The site on this target, a YCII-related domain-containing protein, asks a binder to cover greasy side chains while satisfying the polar groups around them. One helix presents leucine, isoleucine and valine beside an arginine and a serine, and a stretch near the C-terminus mixes nonpolar residues with aspartates and exposed backbone.

The binder is an antibody Fv. All structures and outcomes here are computed predictions, with no lab measurement behind them.

Target sequence: MSTEYNVVVFDKPNVDRLKVRSQHLAGIVSAVNSGVLTLGGAIYHDEAKTKFAGSTLQVAANSKQEVIDFLKTDVYYKEGIWDLDNAIIHPVGLAVRLPKKLDGVPDSFYNV

Starting Fv: VH: EVTLKESGPALVKPTQTLTLTCTFSGFTQSLDDMDVGWIRQPPGKALEWLANIFLANEKAYNPSLKNRLTISKDTSKNQVVLTMTNMDPVDTATYYCARDFLVWLVVWGQGTMVTVSS VL: DIQMTQSPSSLSASVGDRVTITCLASEDIKKILAWYQQKPGKAPKLLIYAADNLVSGVPSRFSGSGSGTDYTLTISSLQPEDFATYYCQQAHIDERTFGGGTKVEIK

Predicted structure:
Amino acid sequence: MSTEYNVVVFDKPNVDRLKVRSQHLAGIVSAVNSGVLTLGGAIYHDEAKTKFAGSTLQVAANSKQEVIDFLKTDVYYKEGIWDLDNAIIHPVGLAVRLPKKLDGVPDSFYNV
Amino acid sequence: EVTLKESGPALVKPTQTLTLTCTFSGFTQSLDDMDVGWIRQPPGKALEWLANIFLANEKAYNPSLKNRLTISKDTSKNQVVLTMTNMDPVDTATYYCARDFLVWLVVWGQGTMVTVSS
Amino acid sequence: DIQMTQSPSSLSASVGDRVTITCLASEDIKKILAWYQQKPGKAPKLLIYAADNLVSGVPSRFSGSGSGTDYTLTISSLQPEDFATYYCQQAHIDERTFGGGTKVEIK
Repeated sequence: MSTEYNVVVFDKPNVDRLKVRSQHLAGIVSAVNSGVLTLGGAIYHDEAKTKFAGSTLQVAANSKQEVIDFLKTDVYYKEGIWDLDNAIIHPVGLAVRLPKKLDGVPDSFYNV
Repeated sequence: EVTLKESGPALVKPTQTLTLTCTFSGFTQSLDDMDVGWIRQPPGKALEWLANIFLANEKAYNPSLKNRLTISKDTSKNQVVLTMTNMDPVDTATYYCARDFLVWLVVWGQGTMVTVSS
Repeated sequence: DIQMTQSPSSLSASVGDRVTITCLASEDIKKILAWYQQKPGKAPKLLIYAADNLVSGVPSRFSGSGSGTDYTLTISSLQPEDFATYYCQQAHIDERTFGGGTKVEIK
């Protein structure tokens, strides 16, 4: 049985994730459709939402090491964007989860 | 039902600045958290990408037109605005806005025809 | 800039034929490619994303394939409603690029 892990990973200082963001985004559908990625989004520095600070994820895995291995497949790790050594990774038990998808997004992006 | 609608002038004179507005309706997600693109199509011709506005207010422009294009979000009005300076008859086209989700254009507006002539 | 060369520019085929449309990218786009269908007077609609993923509701006779620089849209058994123009588009980099389009006509 797999466990969901809450992940917060910040970007390294003085990096520009925008150079590889398209490649990162394109990889998300496969991770969602395999059941590995159950939530993902950007962290901003503040409520102005003008600068990225990192990523927030929920990852289904059998161990913390599997979560780390999954994150290492991402272009943000491979291109030196994510500070994975300082990532916050904890197993979580979810009490509430709403069955919502984002508006206007085809069902095929959520093949679960 | 989610929709995007382009609005702006149907007729523009050469050298004038075109301003187009894309209005988002039926979305519960904030416009700040959406990527949005503009695409045009001259009559009988191929699609041409113009500009995107991304999260964190980042932007990309078609390199051949970038000196003429400006894209912005007005989240309070649920609008994305494109301006294009120094219009010329060759810029006559249907202009589309589209929601870009995970790099793909998943929802398109119906398009608005802009004619550039004297 | 990434250039997308789409071929053929037009084709005619009979109902039931297998139709193949190709796109060639000027550099490796890592399967970050979409296919759009556009019927006359209508906005384009997304058919296939990430080279080979069918959008829900698109008929299974449509398929995509390819990697690197070479990509293909296939219609396994052409139907009358498939009369349209098809566009590929790369999104590997922020500056998106469409192919020149392929107009499909039914004999």

Numbering runs sequentially along each chain rather than by an antibody scheme. Binder residues are labeled heavy-chain or light-chain, and all others belong to the target. Each round makes one or more swaps in the parent sequence, the best design so far, and is judged against it.

## Round 1

Heavy-chain F54Y and L102F are modeled with light-chain I32M, and together they appear to impair binding severely. Heavy-chain Leu102 rests against the target's Leu25, Ile28 and Phe109, whereas phenylalanine trades Phe109 for Val29. Light-chain Met32 keeps the target's Ala26 but loses Gln23, and heavy-chain Val103 comes away from target Leu25. The new shapes may fit the helix poorly, though no single swap can be blamed. None is kept.

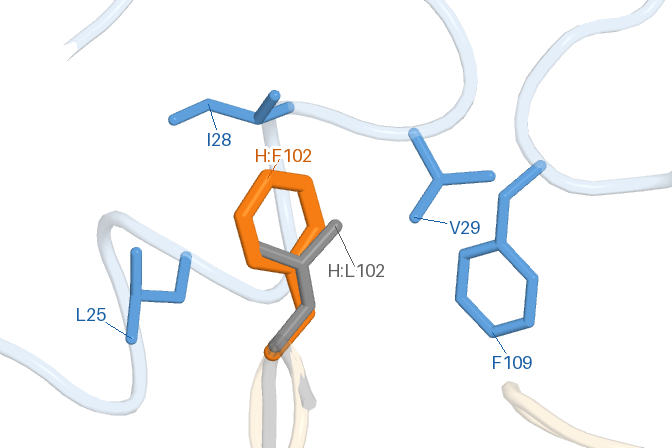
Heavy-chain L102F near target Leu25, Ile28, Val29 and Phe109, with the old side chain gray, the new one orange and target residues blue. Here and below, any dashes link polar atoms that lie close in one sampled model; the discussion ignores those that don't recur across predictions.

## Round 2

In a word, the prediction for heavy-chain F54E is neutral. The phenylalanine in CDR-H2 only grazes the target's Arg21, while glutamate forms a salt bridge with it. The cost of stripping water from both charges may cancel the attraction. The parent sequence stands.

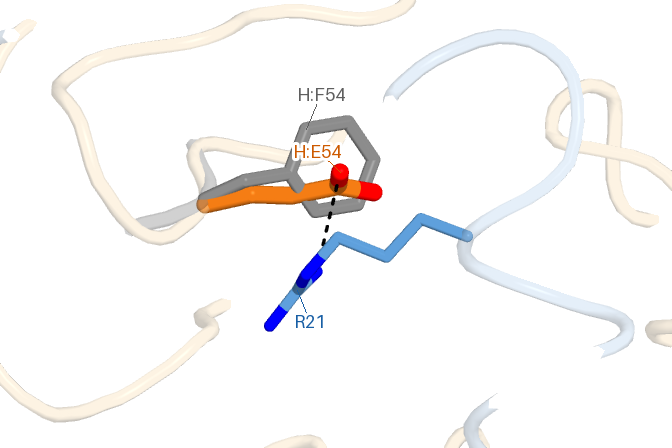
Heavy-chain F54E beside target Arg21.

## Round 3

Carrying heavy-chain W104L, the binder is predicted to hold the target about as well as the parent sequence does. Both side chains lie against the target's Phe109, so a smaller hydrophobic group seems adequate at this CDR-H3 position. Tryptophan stays.

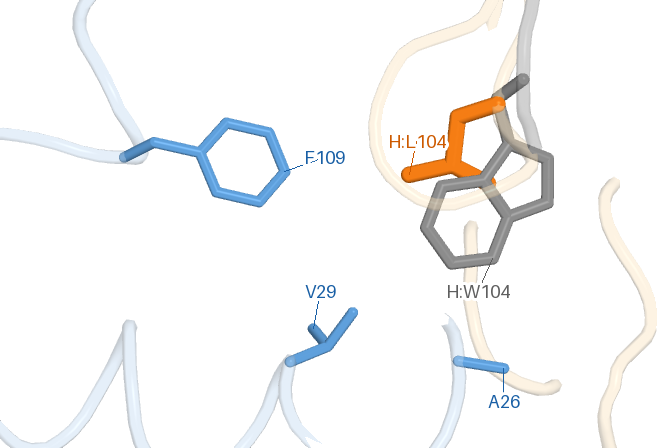
Heavy-chain W104L with target Ala26, Val29 and Phe109.

## Round 4

This round models heavy-chain V103E with light-chain I32L and S56D, and the set appears to weaken binding. Light-chain Ser56 hydrogen-bonds to the backbone of the target's Asp107 and Ser108. Aspartate loses those bonds and brings a like charge close to Asp107. Heavy-chain Glu103 puts a charge against the target's nonpolar Leu25, and light-chain Leu32 loses touch with target Gln23. Any of these could contribute, and all are dropped.

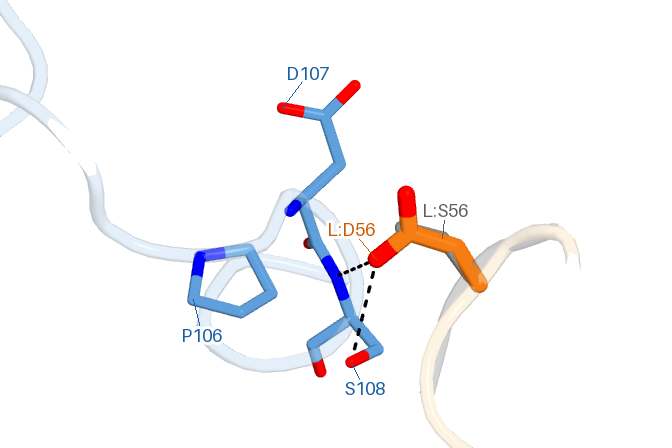
Light-chain S56D with target Pro106, Asp107 and Ser108.

## Round 5

For light-chain I93D, the computed verdict is better. The isoleucine in CDR-L3 hardly reaches the target's Ser22, but the aspartate hydrogen-bonds to it through its own backbone, while neighboring light-chain Asp94 gives up its bond to that serine. The benefit may therefore come from how the loop settles, more than from a direct pairing of charges. I93D enters the parent sequence.

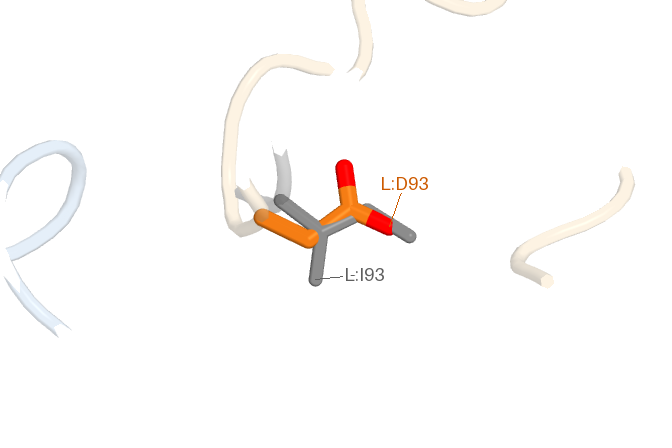
Light-chain I93D, with no target residue close enough to draw.

## Round 6

With heavy-chain R99L and light-chain L54F, the modeled interaction roughly matches that of the parent sequence. Heavy-chain Arg99 hydrogen-bonds to the backbone of target Asp103, which a leucine side chain cannot do. Light-chain Phe54 gains a backbone hydrogen bond to target Ser108, which the original leucine only brushes. Loss and gain may offset each other, or both may be minor. Neither swap is kept.

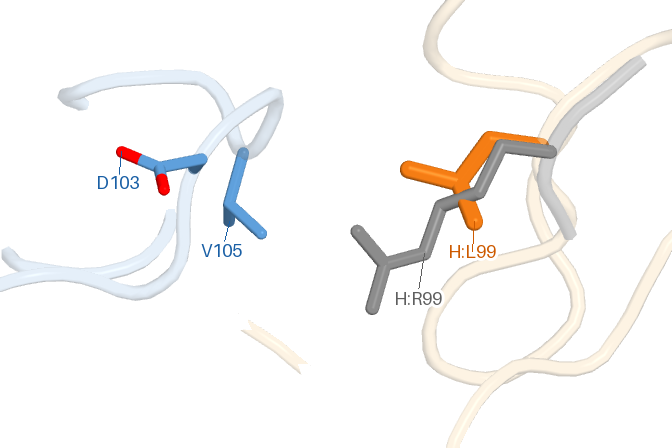
Heavy-chain R99L with target Asp103 and Val105.

## Round 7

Modeling light-chain Y49T appears to leave binding essentially unaffected. This framework tyrosine covers the target's Val29 and Phe109 and hydrogen-bonds to the backbone of Ser108. Threonine retains only Phe109. Heavy-chain Leu102 picks up contact with that same ring, which may compensate. The parent sequence keeps tyrosine.

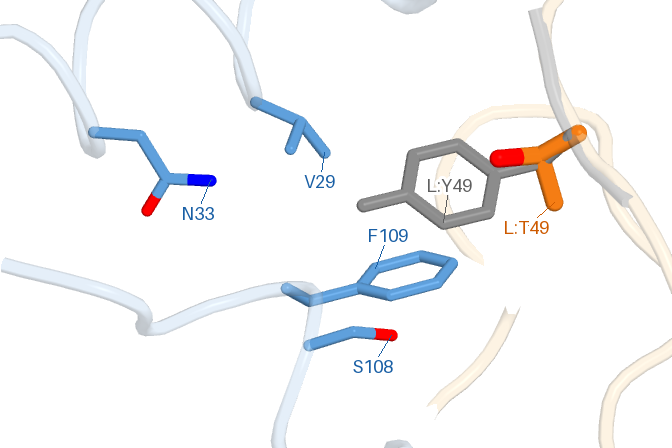
Light-chain Y49T with target Val29, Asn33, Ser108 and Phe109.

## Round 8

Summed up briefly, heavy-chain T28K, F54V and F101K are predicted to be far worse. In the parent sequence, the threonine hydrogen-bonds to target Asp103, heavy-chain Phe54 touches target Leu18, and heavy-chain Phe101 nestles among the target's Leu102, Val105 and Phe109. The variant cannot be placed reliably on the target, so its contacts are unknown. A lysine charge in that nonpolar cluster is a plausible cause, as is disruption of the bonding to Asp103. The swaps are discarded.

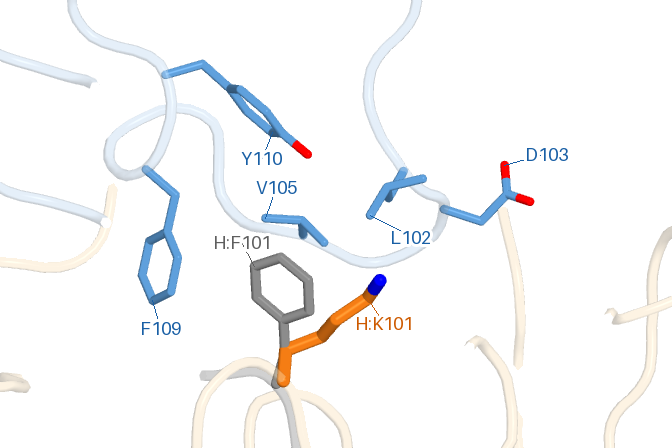
Heavy-chain F101K, laid onto the parent's pose, with target Leu102, Asp103, Val105, Phe109 and Tyr110.

## Round 9

Carrying heavy-chain A56D and V107Y and light-chain R96K, the binder forms a much weaker predicted interaction than the parent sequence. Heavy-chain Ala56 fits against the target's Thr50, Lys51 and Phe52, but aspartate keeps only Phe52. Heavy-chain Tyr107 scarcely meets target Gly104, where valine sits snugly. Light-chain Lys96 loses the arginine's hydrogen bond to target Ser22, and the bond from light-chain Asp93 goes too. The damage may be shared among these patches, and nothing is carried forward.

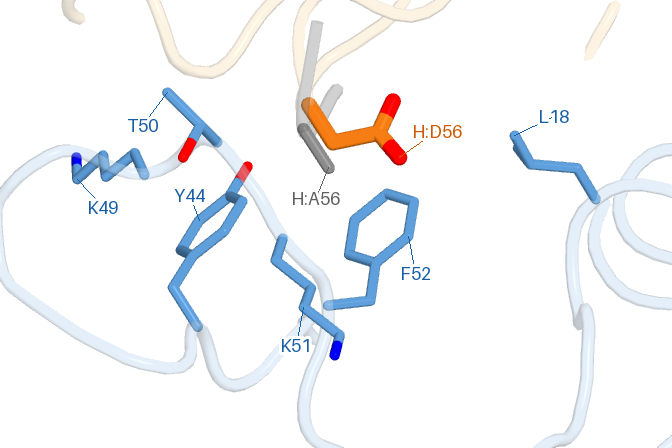
Heavy-chain A56D with target Leu18, Tyr44 and Lys49 through Phe52.

## Round 10

Heavy-chain E58I and light-chain S56Y are modeled together and appear to impair binding. The isoleucine removes a like-charge approach to target Asp16 and adds contact with Phe52, which looks favorable. The tyrosine, however, merely leans on target Asp107, giving up the serine's hydrogen bonds. As in round 4, losing light-chain Ser56 accompanies a decline, suggesting that a small hydroxyl suits this backbone, although neither round isolates it. Both swaps are dropped.

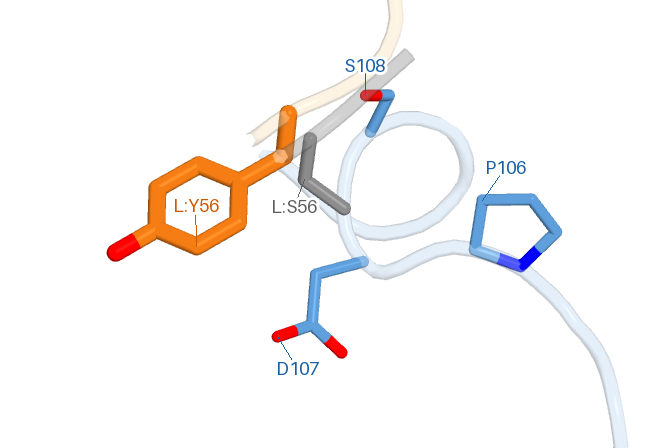
Light-chain S56Y with target Pro106, Asp107 and Ser108.

## Round 11

The one-word prediction for heavy-chain R99H is neutral. Histidine loses the arginine's hydrogen bond to the backbone of target Asp103 and makes no lasting contact of its own. Heavy-chain Gln29 gains a bond to that backbone, as it does in round 6, which may explain why the arginine is replaceable. The parent sequence is unchanged.

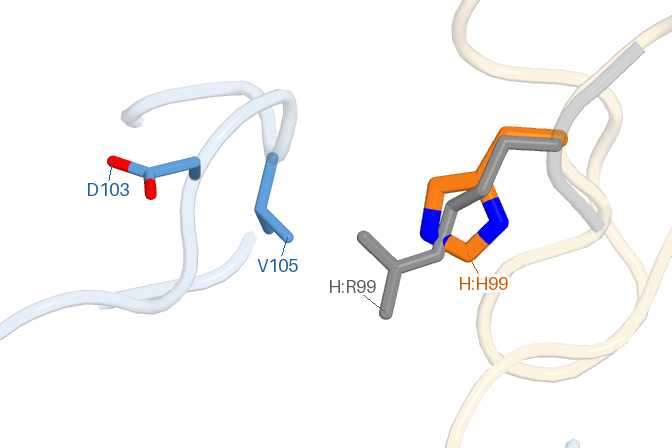
Heavy-chain R99H with target Asp103 and Val105.

## Round 12

With heavy-chain F101P, expected binding is on a par with the parent sequence. Proline keeps the target's Val105 but lets go of its Leu102 and Phe109, while heavy-chain Gln29 gains hydrogen bonds to target Asp103. A smaller, uncharged residue seems tolerable here, so loss of the aromatic ring alone probably does not explain round 8. The swap is not adopted.

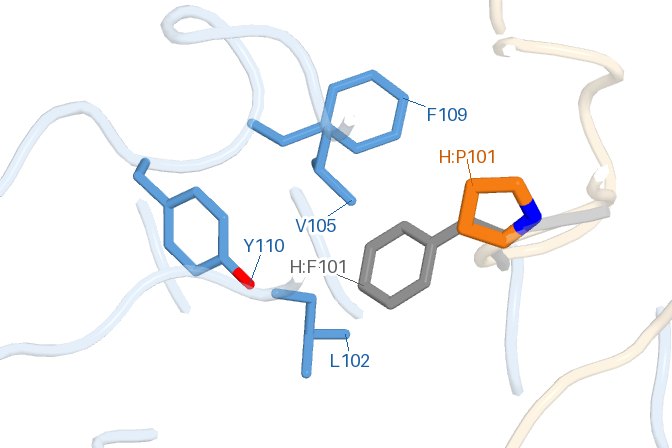
Heavy-chain F101P with target Leu102, Val105, Phe109 and Tyr110.

## Round 13

Here the model takes heavy-chain F54Y and V107I, and binding appears little changed. The tyrosine leaves target Leu18 and only skims Arg21, while the isoleucine preserves valine's contact with target Gly104. This tolerance hints that the loss in round 1 owes more to the other swaps there than to F54Y. The parent sequence stands.

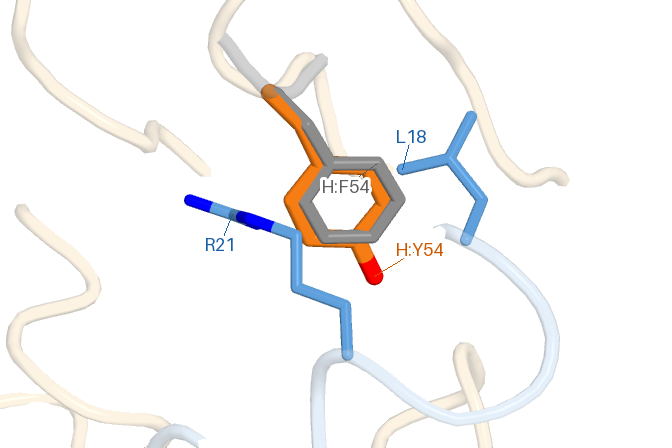
Heavy-chain F54Y with target Leu18 and Arg21.

## Round 14

Light-chain I32F is, in a word, predicted to be worse. Phenylalanine keeps the isoleucine's contacts with target Gln23 and Ala26 and adds Gly27, and light-chain Asn53 gains a hydrogen bond to target Asn33. These contacts do not explain the decline, a reminder that touching more of the target need not improve a design. Isoleucine stays.

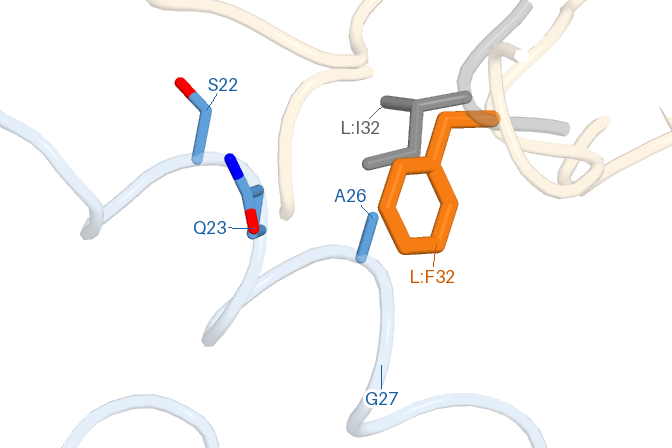
Light-chain I32F with target Ser22, Gln23, Ala26 and Gly27.

## Round 15

Carrying heavy-chain F54L and F101Y, the binder forms a stronger predicted interaction than the parent sequence. The tyrosine holds the same target cluster as phenylalanine, namely Leu102, Val105 and Phe109, while the leucine leaves target Leu18 and sits at the fringe of Arg21. Elsewhere, light-chain Tyr49 gains a hydrogen bond to target Ser108, and heavy-chain Glu58 no longer lies close to target Asp16. The benefit may be indirect and cannot be assigned to either swap. Both join the parent sequence.

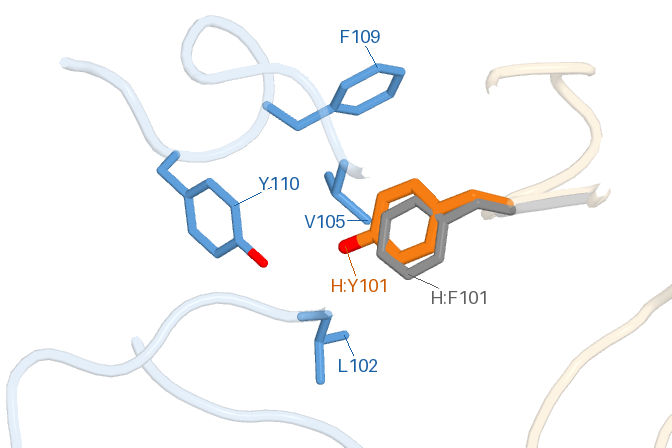
Heavy-chain F101Y with target Leu102, Val105, Phe109 and Tyr110.

## Round 16

Heavy-chain D35E and L105F are modeled with light-chain A91S, and they appear to enhance binding. Glutamate keeps the aspartate's salt bridge to target Arg21, with a longer reach. Heavy-chain position 105 has no stable target contact before or after, and light-chain position 91 remains at the edge of target Ser22. Nearby, heavy-chain Leu102 and Trp104 gain contact with the target's Phe109 and Val29 respectively, although hydrogen bonds to its Tyr44 and Ser22 are lost. The swaps may jointly seat CDR-H3 better, and all are kept.

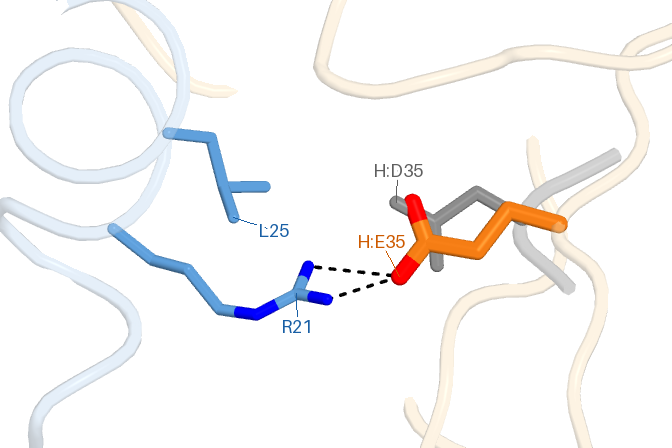
Heavy-chain D35E with target Arg21 and Leu25.

## What the target wants

The best design comes from round 16 and is predicted to be far better than the start. It carries heavy-chain D35E, F54L, F101Y and L105F, with light-chain A91S and I93D.

Final Fv: VH: EVTLKESGPALVKPTQTLTLTCTFSGFTQSLDDMEVGWIRQPPGKALEWLANILLANEKAYNPSLKNRLTISKDTSKNQVVLTMTNMDPVDTATYYCARDYLVWFVVWGQGTMVTVSS VL: DIQMTQSPSSLSASVGDRVTITCLASEDIKKILAWYQQKPGKAPKLLIYAADNLVSGVPSRFSGSGSGTDYTLTISSLQPEDFATYYCQQSHDDERTFGGGTKVEIK

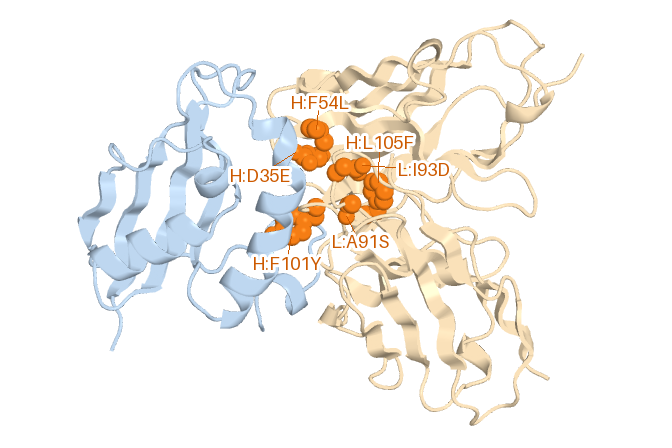
The whole final complex, with the target pale blue, the binder pale orange and side chains that differ from the start as orange spheres.

The predictions favor a hydrophobic CDR-H3 at the center of the interface. Heavy-chain Tyr101 covers the target's Leu102, Val105 and Phe109, while heavy-chain Leu102, Val103 and Trp104 cover the target helix around Leu25, Ile28 and Val29. Smaller nonpolar residues are tolerated at heavy-chain positions 101 and 104.

Around that center, they favor an acid at heavy-chain position 35 for target Arg21, and small hydroxyl residues at heavy-chain 28 for target Asp103 and at light-chain 56 for target Asp107 and Ser108. Aspartate at light-chain 93 is the only swap that improves the prediction on its own. Heavy-chain positions 54 and 99 are comparatively permissive.

The predictions argue against replacing light-chain Ile32, most directly with phenylalanine. They also caution against charges at heavy-chain positions 28, 56, 101 and 103 and against losing light-chain Ser56, though that evidence comes only from combined swaps.